# Supplementary Note: Sequential Edits to an Antibody Fv Directed at an Anti-sigma Factor Antagonist

The target is an anti-sigma factor antagonist from a Nitrospinota bacterium; the sequence used may be one domain of it.

Target sequence: MSSSKKARDTLTPLFQANNKAIIVDLSGVSCIDSSGIATLVEGLQWSHSSQNKFRLVSLTPGVKDVFEIARLLTVFEVFDTKEEALVN

Starting binder, heavy and light variable domains: VH: EVQLVESGGGLIQPGGSLRLSCAASGLKLKNYGTSWVRQAPGKGLEWVSVLARDTRPFYAGSVKGRFTISRDNSKNTLYLQMNSLRAEDTAVYYCARLDEEQDDEVWGQGTTVTVSS VL: DIQMTQSPSSLSASVGDRVTITCRASQSNGIFLNWYQQKPGKAPKLLIYAVNYLQSGVPSRFSGSGSGTDFTLTISSLQPEDFATYYCQQPPLEDTETFGPGTKVDIK

A model of the two together, with the target as the first chain:
């Protein structure tokens, strides 16, 4: 099982809950594939449709490189730490 | 002015090797993701390879195992080593720099590779 | 593997026309899709990234939309400089072809 399936299984129930914000900690994720990115994109779409927050924290270098290549660094709200994501 | 200039193309027989170069000026390639994209005569665009700024490479399936992307920071130059060339590798090869933070994308003018007996 | 298709493969249009080009991916990739413009003898130019984000310096007559597997590039009022071939593109996250086959927009 890749990190993408684990991320999808963790995130999907949260989109269905009545949350005002979801903060995803990616510090334990060393690589991500298109399925994992698609799950994160669902979170972004959730944030736009619900006018809630969907924020990513602690992207590892490998994940950050993939986001750069996919031109997603400016599309998501990305922070270095959970504390920074909570304050803004 | 930011420029990318490709070189190293030419005529080669099947099974041969070529190394393409992409020399950059006006920026340091080490700060950016960079890529190679090719276009066969009269055909559409095909991505070939991407090098992340931390030097992690990605390859299209059609070239994996045959092509190697690399960068020499002291020469500010991106390379594509092409081995075991086939007729279907015939194309114009472009290099490009990816920079989402500044919302700019820069392309070279291309270098032509022809693989023919 | 993700396969990209575009429709139509070519079209003829007049200056001032609204032009719509469709791209379909074989698998969902909703926000990743980019659009490129290429004129003969020139390198491609990025127009739209991440489905609907307009690249800096690109005229506002260009727009993108779509989700799931279906995406659209729209030119609201075609200008003489817009006659070109347009490619949709999925970023290269897997060992597959990432560009669509292209749509040629010609002057009528």
């Amino acid at each position: 099982m890749s990190s993408s399936k684990k991320a999808r299984d963790t995130l999907t129930p949260l989109f269905q809950a009545n949350n005002k914000a979801i903060i995803v900690d990616l510090s334990g994720v060393s690589c991500i594939d298109s399925s994992g990115i698609a799950t994160l994109v669902e979170g972004l779409q959730w944030s736009h449709s619900s006018q809630n927050k969907f924020r990513l924290v602690s992207l590892t270098p490998g994940v950050k490189d993939v986001f750069e290549i996919a031109r997603l660094l400016t599309v998501f709200e990305v922070f270095d730490t959970k504390e920074e994501a909570l304050v803004n | 002015e930011v420029q990318l200039v490709e070189s190293g193309g030419g005529l080669i027989q099947p099974g041969g090797s070529l190394r393409l170069s992409c020399a950059a000026s006006g920026l340091k390639l080490k700060n950016y993701g960079t890529s190679w994209v090719r276009q066969a005569p009269g055909k559409g665009l095909e991505w070939v390879s991407v090098l992340a700024r931390d030097t992690r490479p990605f390859y299209a399936g059609s070239v994996k195992g045959r092509f190697t992307i690399s960068r020499d920071n002291s020469k500010n130059t991106l390379y594509l080593q092409m081995n075991s060339l086939r007729a279907e590798d015939t194309a114009v090869y472009y290099c490009a720099r990816l920079d989402e933070e500044q919302d700019d994308e820069v392309w070279g003018q291309g270098t032509t590779v022809t693989v023919s007996s | 593997d993700i396969q990209m298709t575009q429709s139509p493969s070519s079209l003829s249009a007049s200056v001032g026309d609204r032009v719509t080009i469709t791209c379909r991916a074989s698998q969902s990739n909703g926000i990743f899709l980019n659009w490129y413009q290429q004129k003969p003898g020139k390198a491609p130019k990025l127009l739209i990234y991440a489905v609907n984000y307009l690249q800096s310096g690109v005229p506002s007559r260009f727009s993108g939309s779509g989700s799931g597997t279906d995406f659209t590039l729209t030119i609201s009022s075609l200008q003489p400089e817009d006659f070109a071939t347009y490619y949709c593109q999925q970023p290269p996250l897997e060992d597959t072809e990432t560009f669509g086959p292209g749509t040629k927009v010609d002057i009528k």

All structures, and all effects of sequence changes on binding, are inferred from computational structure prediction; none is measured. Binder residues carry the prefix H: or L: and are numbered sequentially along each chain; residues without a prefix belong to the target.

## 1. Mutant H:R56L, H:E100H

Once H:R56L and H:E100H are introduced, the binder is predicted to become neither a tighter nor a weaker binder. In the parent, H:R56 in CDR-H2 hydrogen-bonds through its side chain to the backbone of G62, and H:E100 in CDR-H3 does the same to the backbone of R71 and L72 while packing on R71. H:L56 packs on D65 instead, and H:H100 holds no steady contact. Elsewhere, H:D99 gains a salt bridge with R71, and L:E94 loses its hydrogen bond to S34. The new acid–arginine pairing may offset the lost hydrogen bonds. The parent is kept.

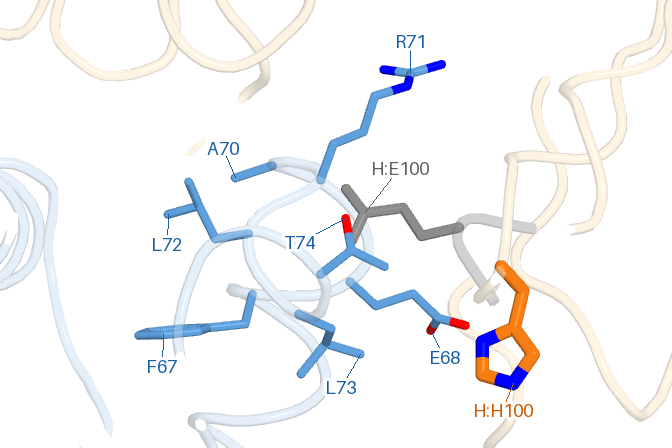
Close-up of H:E100H, with the old side chain in gray, the new one in orange and target residues in blue, among them E68, R71, L72 and L73. Throughout, dashed lines are the polar contacts of just the one model drawn; the description keeps to bonds found in a majority of the models.

## 2. Mutant H:E105G, L:Y53I

For the H:E105G, L:Y53I variant, predicted affinity for the target relative to the parent falls. In the parent, H:E105 in CDR-H3 forms a salt bridge with R71, and L:Y53 in CDR-L2 packs on V75. The model settles on no reliable placement for either replacement, so their new contacts cannot be described. Glycine has no side chain with which to answer the positive charge of R71, which probably contributes. Isoleucine is still hydrophobic but lacks the aromatic ring of tyrosine; its share of the loss cannot be separated. The parent is unchanged.

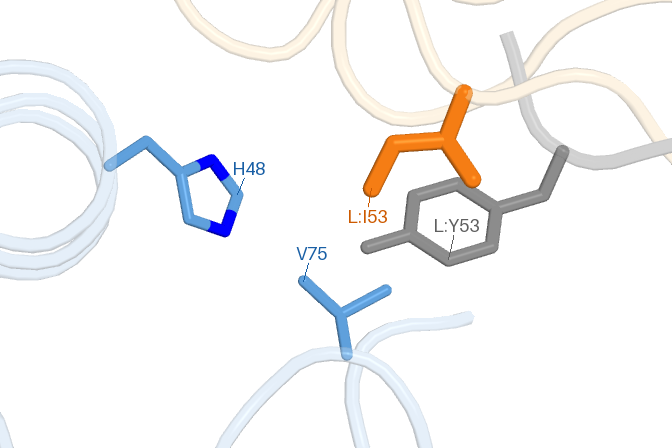
Close-up of L:Y53I, with target residues H48 and V75.

## 3. Mutant L:A50L, L:L93F

Here L:A50L and L:L93F are examined together. Binding to the target is predicted to be diminished by them. L:A50 in CDR-L2 makes only slight contact with R71, L72 and V75 in the parent, whereas L:L93 in CDR-L3 packs on S34 and I37. Neither new side chain is placed with confidence. Both edits keep hydrophobic character and add bulk, so one plausible inference is that the extra volume is poorly accommodated, though the pair does not show at which position. The parent stands.

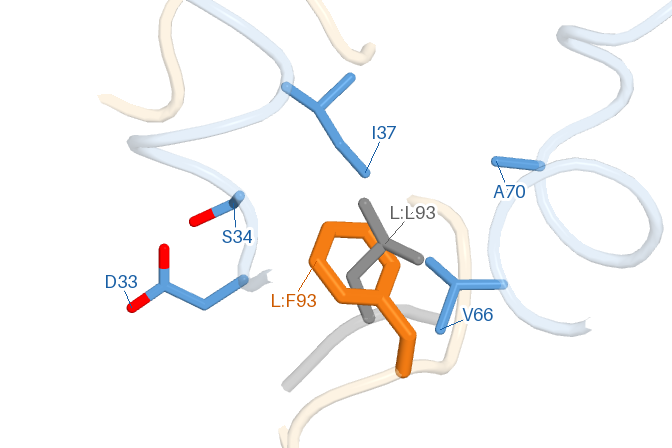
Close-up of L:L93F, with target residues including S34, I37, V66 and A70.

## 4. Mutant H:Y32W, H:G33M

The H:Y32W, H:G33M variant's predicted binding to the target parallels that of the parent. Both positions lie in CDR-H1. H:Y32 merely brushes E68 in the parent, and H:W32 has no steady contact. H:G33, with no side chain of its own, offers a backbone hydrogen bond to E68; H:M33 gives that up and packs on D65, E68 and I69. H:R56 also gains a salt bridge with D65. The added hydrophobic contact with I69 may roughly compensate for the lost hydrogen bond. The parent is retained.

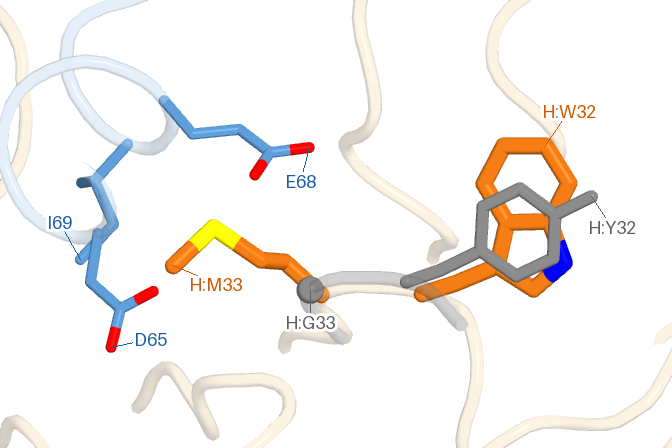
Close-up of H:G33M and H:Y32W, with target residues D65, E68 and I69.

## 5. Mutant L:P92I, L:L93R

If this binder is edited by L:P92I and L:L93R, it is predicted to bind the target less strongly. The two residues are neighbors in CDR-L3. In the parent, L:P92 packs on I69 and L:L93 packs on S34 and I37. The model gives no dependable position for either L:I92 or L:R93. A likely contributor is the arginine, which brings a positive charge to a place where leucine had been resting against I37; the isoleucine, still hydrophobic, cannot be judged separately. The parent carries on.

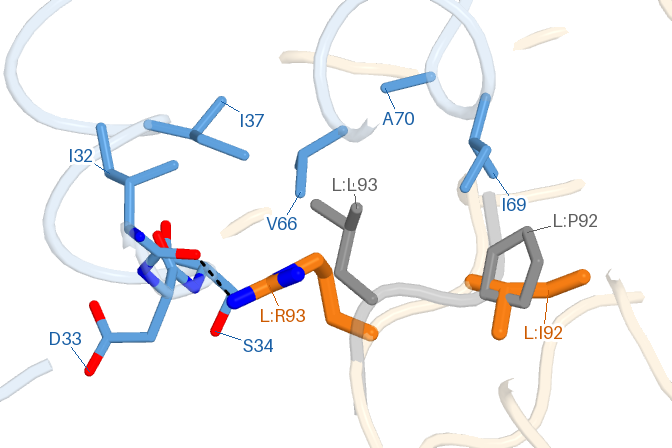
Close-up of L:L93R and L:P92I, with target residues including S34, I37, V66 and I69.

## 6. Mutant H:D54H, H:E105D

Re: H:D54H and H:E105D on this binder — it is predicted to bind the target more tightly. In the parent, H:D54 in CDR-H2 packs on D65 with two negative charges close together. H:H54 packs on both P61 and D65 and hydrogen-bonds to D65 through its side chain as well as its backbone. In CDR-H3, H:D105 preserves the salt bridge with R71 that H:E105 made, using a shorter acid. The neighboring H:R53 and H:T55 also gain backbone hydrogen bonds to D65, and H:T55 packs on G62. Removing the acid–acid repulsion at D65 is a reasonable explanation, although the edits are not tested apart. This mutant becomes the parent.

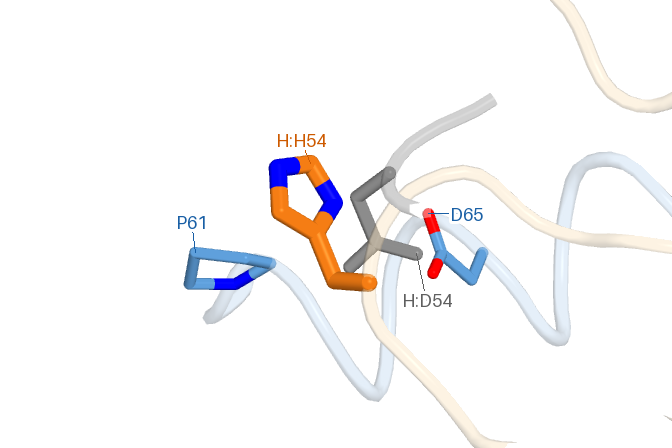
Close-up of H:D54H, with target residues P61 and D65.

## 7. Mutant H:Y32A, H:R53Y

Once H:Y32A and H:R53Y are introduced, the binder is predicted to become neither tighter nor weaker. H:Y32 in CDR-H1 touches E68 only lightly in the parent, while H:A32 packs on it. In CDR-H2, H:R53 sits near the like-charged K64 and makes a backbone hydrogen bond to D65; H:Y53 keeps that bond, as a backbone contact can survive a change of side chain. H:T55 loses its contacts with D65 and H:F58 its packing on I69, but H:D103 gains a salt bridge with R71 and L:Q55 a hydrogen bond to it. These shifts may balance. The parent remains the mutant of section 6.

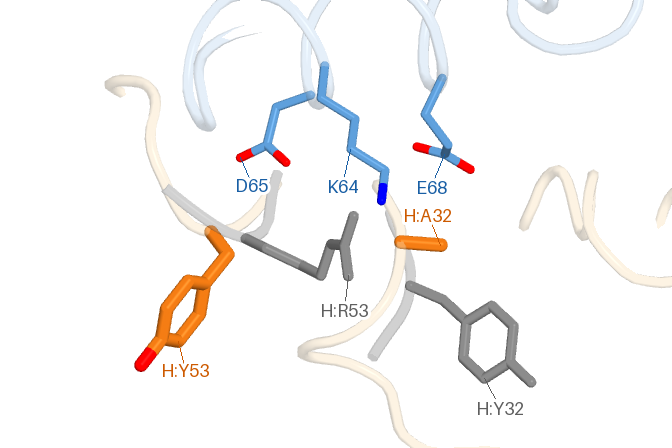
Close-up of H:R53Y and H:Y32A, with target residues K64, D65 and E68.

## 8. Mutant L:F32I, L:N34W

For the L:F32I, L:N34W variant, predicted affinity for the target relative to the parent falls. Both residues are in CDR-L1. L:F32 packs on V41 and L72 in the parent; L:I32 keeps L72, loses V41 and reaches I37. L:N34 hardly meets R71, whereas L:W34 packs on I69, A70 and R71. L:E94 gives up its contact with D33, which had set two negative charges close together. On paper the mutant gains contacts, so they do not explain the weaker prediction. The parent is unchanged.

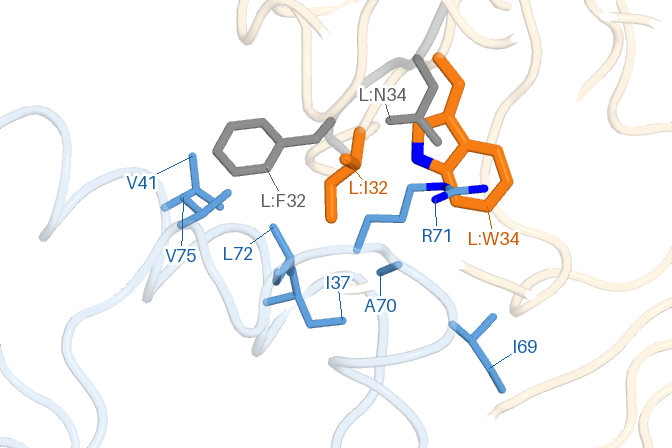
Close-up of L:F32I and L:N34W, with target residues including I37, V41, I69 and L72.

## 9. Mutant L:G30L, L:N34M

Here L:G30L and L:N34M are examined. Binding to the target is predicted to be unaffected by them. In CDR-L1 of the parent, L:G30 lightly touches A38 and V41, and L:N34 lightly touches R71. L:L30 finds no steady contact, while L:M34 packs on R71. In CDR-H3, H:E100 loses its side-chain hydrogen bonds to the backbone of R71 and L72. The new packing may make up for those lost bonds, though neither edit is isolated. The parent is kept.

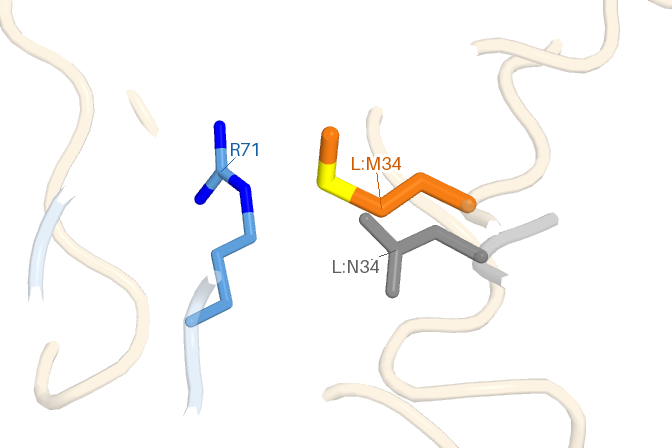
Close-up of L:N34M, with target residue R71.

## 10. Mutant H:N31Y, H:F58M

The H:N31Y, H:F58M variant's predicted binding to the target parallels that of the parent. H:N31 in CDR-H1 has no steady contact, and neither does H:Y31. H:F58 in CDR-H2 packs on I69; H:M58 only grazes it. H:R53 also loses its backbone hydrogen bond to D65, and H:E100 shifts from R71 toward the like-charged E68. These changes look unfavorable, yet the prediction holds level, and the contacts do not say why. Methionine is at least still hydrophobic beside I69. The parent stays in place.

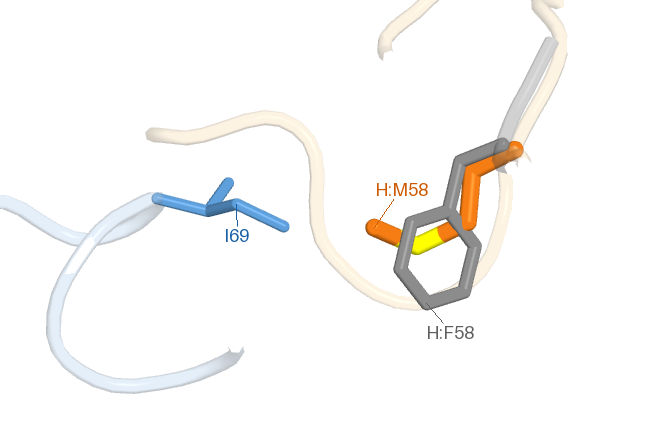
Close-up of H:F58M, with target residue I69.

## 11. Mutant H:L98R, L:P91Y

If this binder is edited by H:L98R and L:P91Y, it is predicted to bind the target less strongly. H:L98 in CDR-H3 lies lightly against E68 and R71 in the parent. H:R98 packs on R71, placing two positive charges near each other. L:P91 in CDR-L3 packs on A70; L:Y91 keeps that contact and adds I37. H:E100 loses its hydrogen bond to the backbone of R71, and L:L46 its packing there. Repulsion between the two arginines is the likeliest reason, though the tyrosine cannot be cleared. The parent is retained.

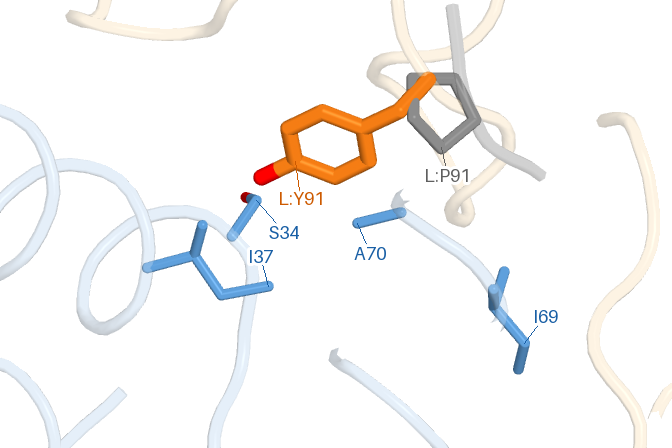
Close-up of L:P91Y, with target residues S34, I37, I69 and A70.

## 12. Mutant H:R53K, L:L93V

Re: H:R53K and L:L93V on this binder — it is predicted to bind the target just like the parent. In CDR-H2, H:K53 keeps the backbone hydrogen bond to D65 and adds a salt bridge with E68. In CDR-L3, L:L93 has only light contact with V66 and I69 in the parent, whereas L:V93 packs on D33, S34 and I37. Against this, H:E100 loses its packing on R71 and its hydrogen bonds to the backbone of R71 and L72. Both edits conserve character, one basic and one hydrophobic, which fits an even result. The parent goes forward unaltered.

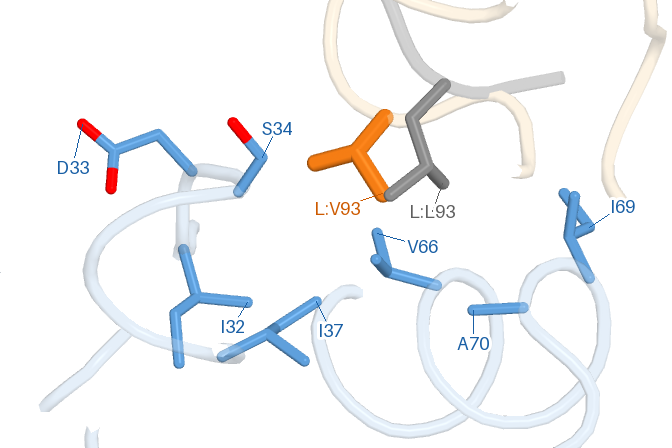
Close-up of L:L93V, with target residues including S34, I37, V66 and I69.

## 13. Mutant H:Y32H, H:D105S

Once H:Y32H and H:D105S are introduced, the binder is predicted to become neither a tighter nor a weaker binder. H:H32 touches E68 as lightly as H:Y32 does. In CDR-H3, H:D105 forms a salt bridge with R71, while the uncharged H:S105 has no steady contact. Meanwhile H:L98 gains packing on E68 and I69, and L:L93 on V66. The added hydrophobic contact may stand in for the missing charge pair. The parent is still the mutant of section 6.

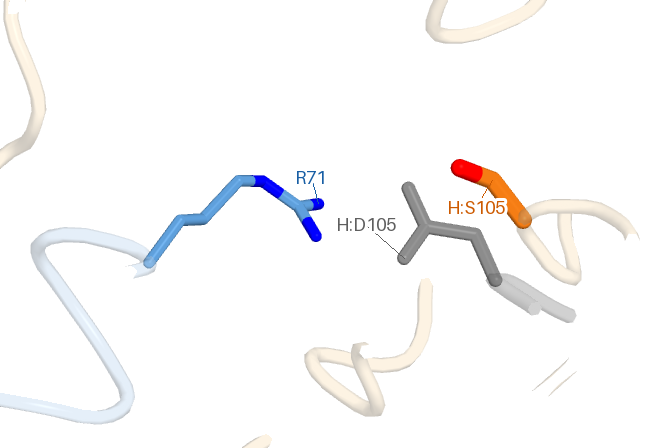
Close-up of H:D105S, with target residue R71.

## 14. Mutant H:T55V, L:F32L

For the H:T55V, L:F32L variant, predicted affinity for the target relative to the parent rises. In CDR-H2, H:V55 repeats the contacts of H:T55: packing on G62 and D65, and a backbone hydrogen bond to D65. In CDR-L1, L:L32 keeps the packing of L:F32 on V41 but drops L72. H:L98 now packs on I69, and L:L93 on V66 and I69. This extra hydrophobic contact around I69 may underlie the gain, which cannot be assigned to either edit. This mutant becomes the parent.

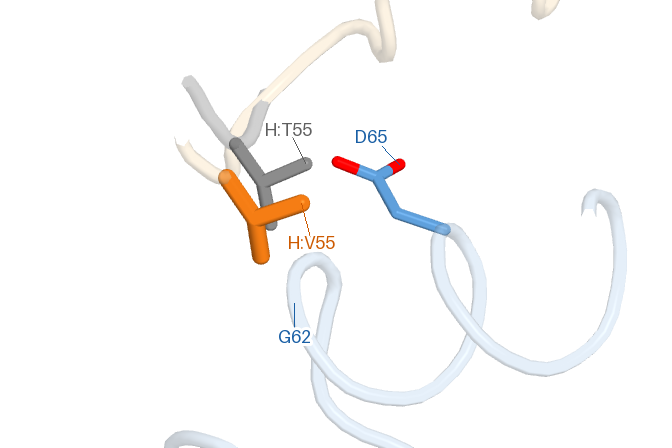
Close-up of H:T55V, with target residues G62 and D65.

## 15. Mutant H:L98I, H:E100D, L:L93E

Here H:L98I, H:E100D and L:L93E are examined. Binding to the target is predicted to be diminished by them. In CDR-H3, H:L98 packs on I69 in the parent, but H:I98 packs on E68. H:E100 touches E68 and L73 lightly; H:D100 packs on both. In CDR-L3, L:L93 packs on S34, V66 and I69, whereas L:E93 makes a hydrogen bond to S34. Two hydrophobic contacts with I69 are thus lost, a plausible cause, though the three edits are not separated. The parent is unchanged.

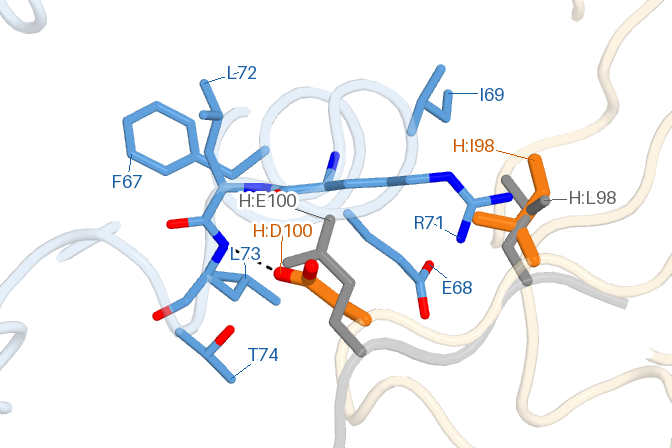
Close-up of H:E100D and H:L98I, with target residues including E68, I69, L72 and L73.

## 16. Mutant H:G33V, H:E100D, H:D103K

The H:G33V, H:E100D, H:D103K variant's predicted binding to the target outperforms that of the parent. In CDR-H1, H:V33 trades the backbone hydrogen bond of H:G33 to E68 for packing on E68 and I69. In CDR-H3, H:D100 packs on E68, R71 and L73, and its side chain hydrogen-bonds to the backbone of L72 and L73. H:D103 has no steady contact, but H:K103 packs on T74 and hydrogen-bonds to it. H:H54 loses its side-chain hydrogen bond to D65. The new hydrophobic and polar contacts together plausibly outweigh that loss; no single edit can claim the gain. This mutant becomes the parent.

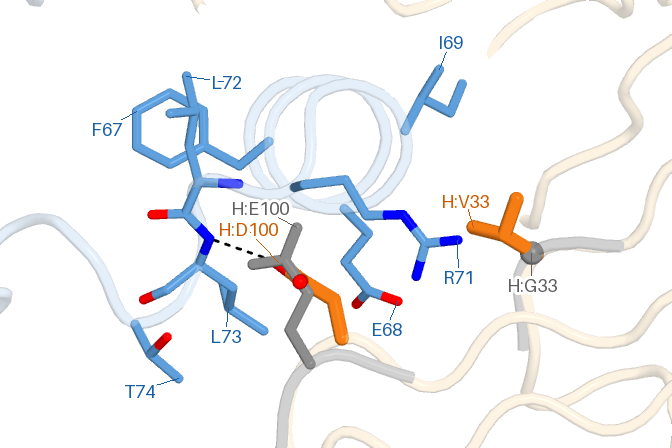
Close-up of H:E100D and H:G33V, with target residues including E68, I69, L72 and L73.

## 17. Mutant H:F58W, H:D105W

If this binder is edited by H:F58W and H:D105W, it is predicted to bind the target less strongly. H:F58 in CDR-H2 packs on I69, and H:D105 in CDR-H3 forms a salt bridge with R71. Neither tryptophan has a steady contact. H:D100 also loses its packing on E68 and R71, although H:K103 gains a backbone hydrogen bond to R71. Losing both the hydrophobic contact and the charge pair probably explains the result. The parent remains the mutant of section 16.

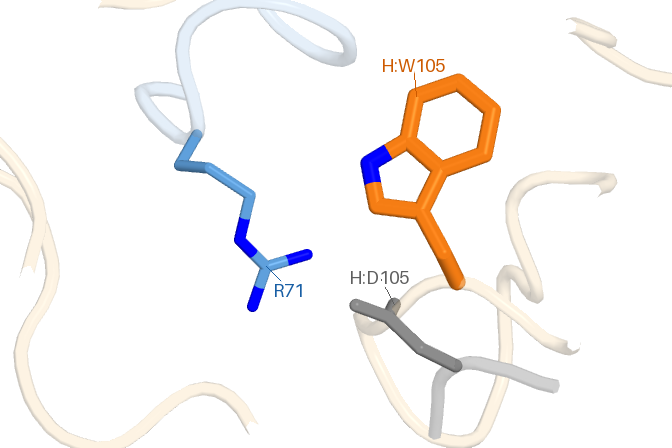
Close-up of H:D105W, with target residue R71.

## Final design and what the target favors

The best design is the mutant of section 16, which carries H:G33V, H:D54H, H:T55V, H:E100D, H:D103K, H:E105D and L:F32L. It is predicted to bind far more tightly than the starting binder.

Final binder, heavy and light variable domains: VH: EVQLVESGGGLIQPGGSLRLSCAASGLKLKNYVTSWVRQAPGKGLEWVSVLARHVRPFYAGSVKGRFTISRDNSKNTLYLQMNSLRAEDTAVYYCARLDDEQKDDVWGQGTTVTVSS VL: DIQMTQSPSSLSASVGDRVTITCRASQSNGILLNWYQQKPGKAPKLLIYAVNYLQSGVPSRFSGSGSGTDFTLTISSLQPEDFATYYCQQPPLEDTETFGPGTKVDIK

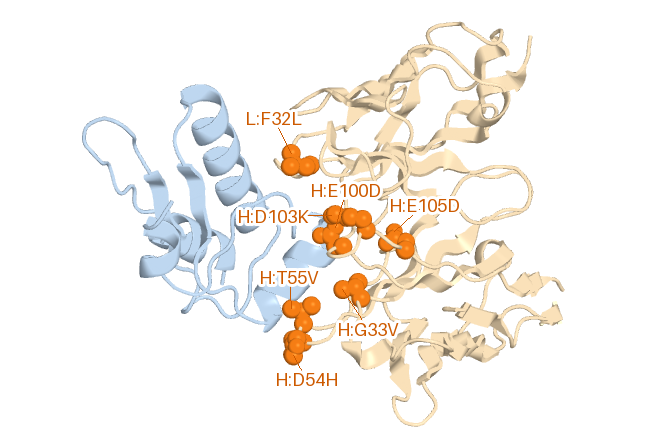
The whole final complex, with the target in pale blue, the binder in pale orange and the side chains that differ from the start as orange spheres.

The predictions favor a binder that surrounds I69 with hydrophobic side chains and meets the charged residues beside it with suitable partners. H:V33, H:V50, H:F58, L:P92 and L:L93 all pack on I69. At H:58 methionine holds level, but tryptophan appears only in a weaker pair. At L:93 valine is tolerated, while phenylalanine, arginine and glutamate each occur in weaker combinations, so a modest hydrophobic residue looks safest. At H:98 leucine is preferable to arginine or isoleucine on the same combined evidence.

Near D65, an acid at H:54 is best avoided; histidine accompanies a gain, with H:V55 beside it in the final design. H:53 accepts arginine, lysine or tyrosine. Near R71, a short acid at H:105 is favored, but serine holds level, so the salt bridge seems helpful rather than essential; glycine and tryptophan both come with losses. H:D100 and H:K103 suit the L72–T74 stretch in the final design, yet H:E100D also occurs in a weaker mutant, so its value may depend on its companions.

On the light chain, L:L32 packs on V41 and L:Y53 on V75, and both are worth keeping. H:32 tolerates several side chains and offers little leverage. Above all, added contacts alone are a poor guide: the L:F32I, L:N34W pair gains some and is still predicted to bind less well.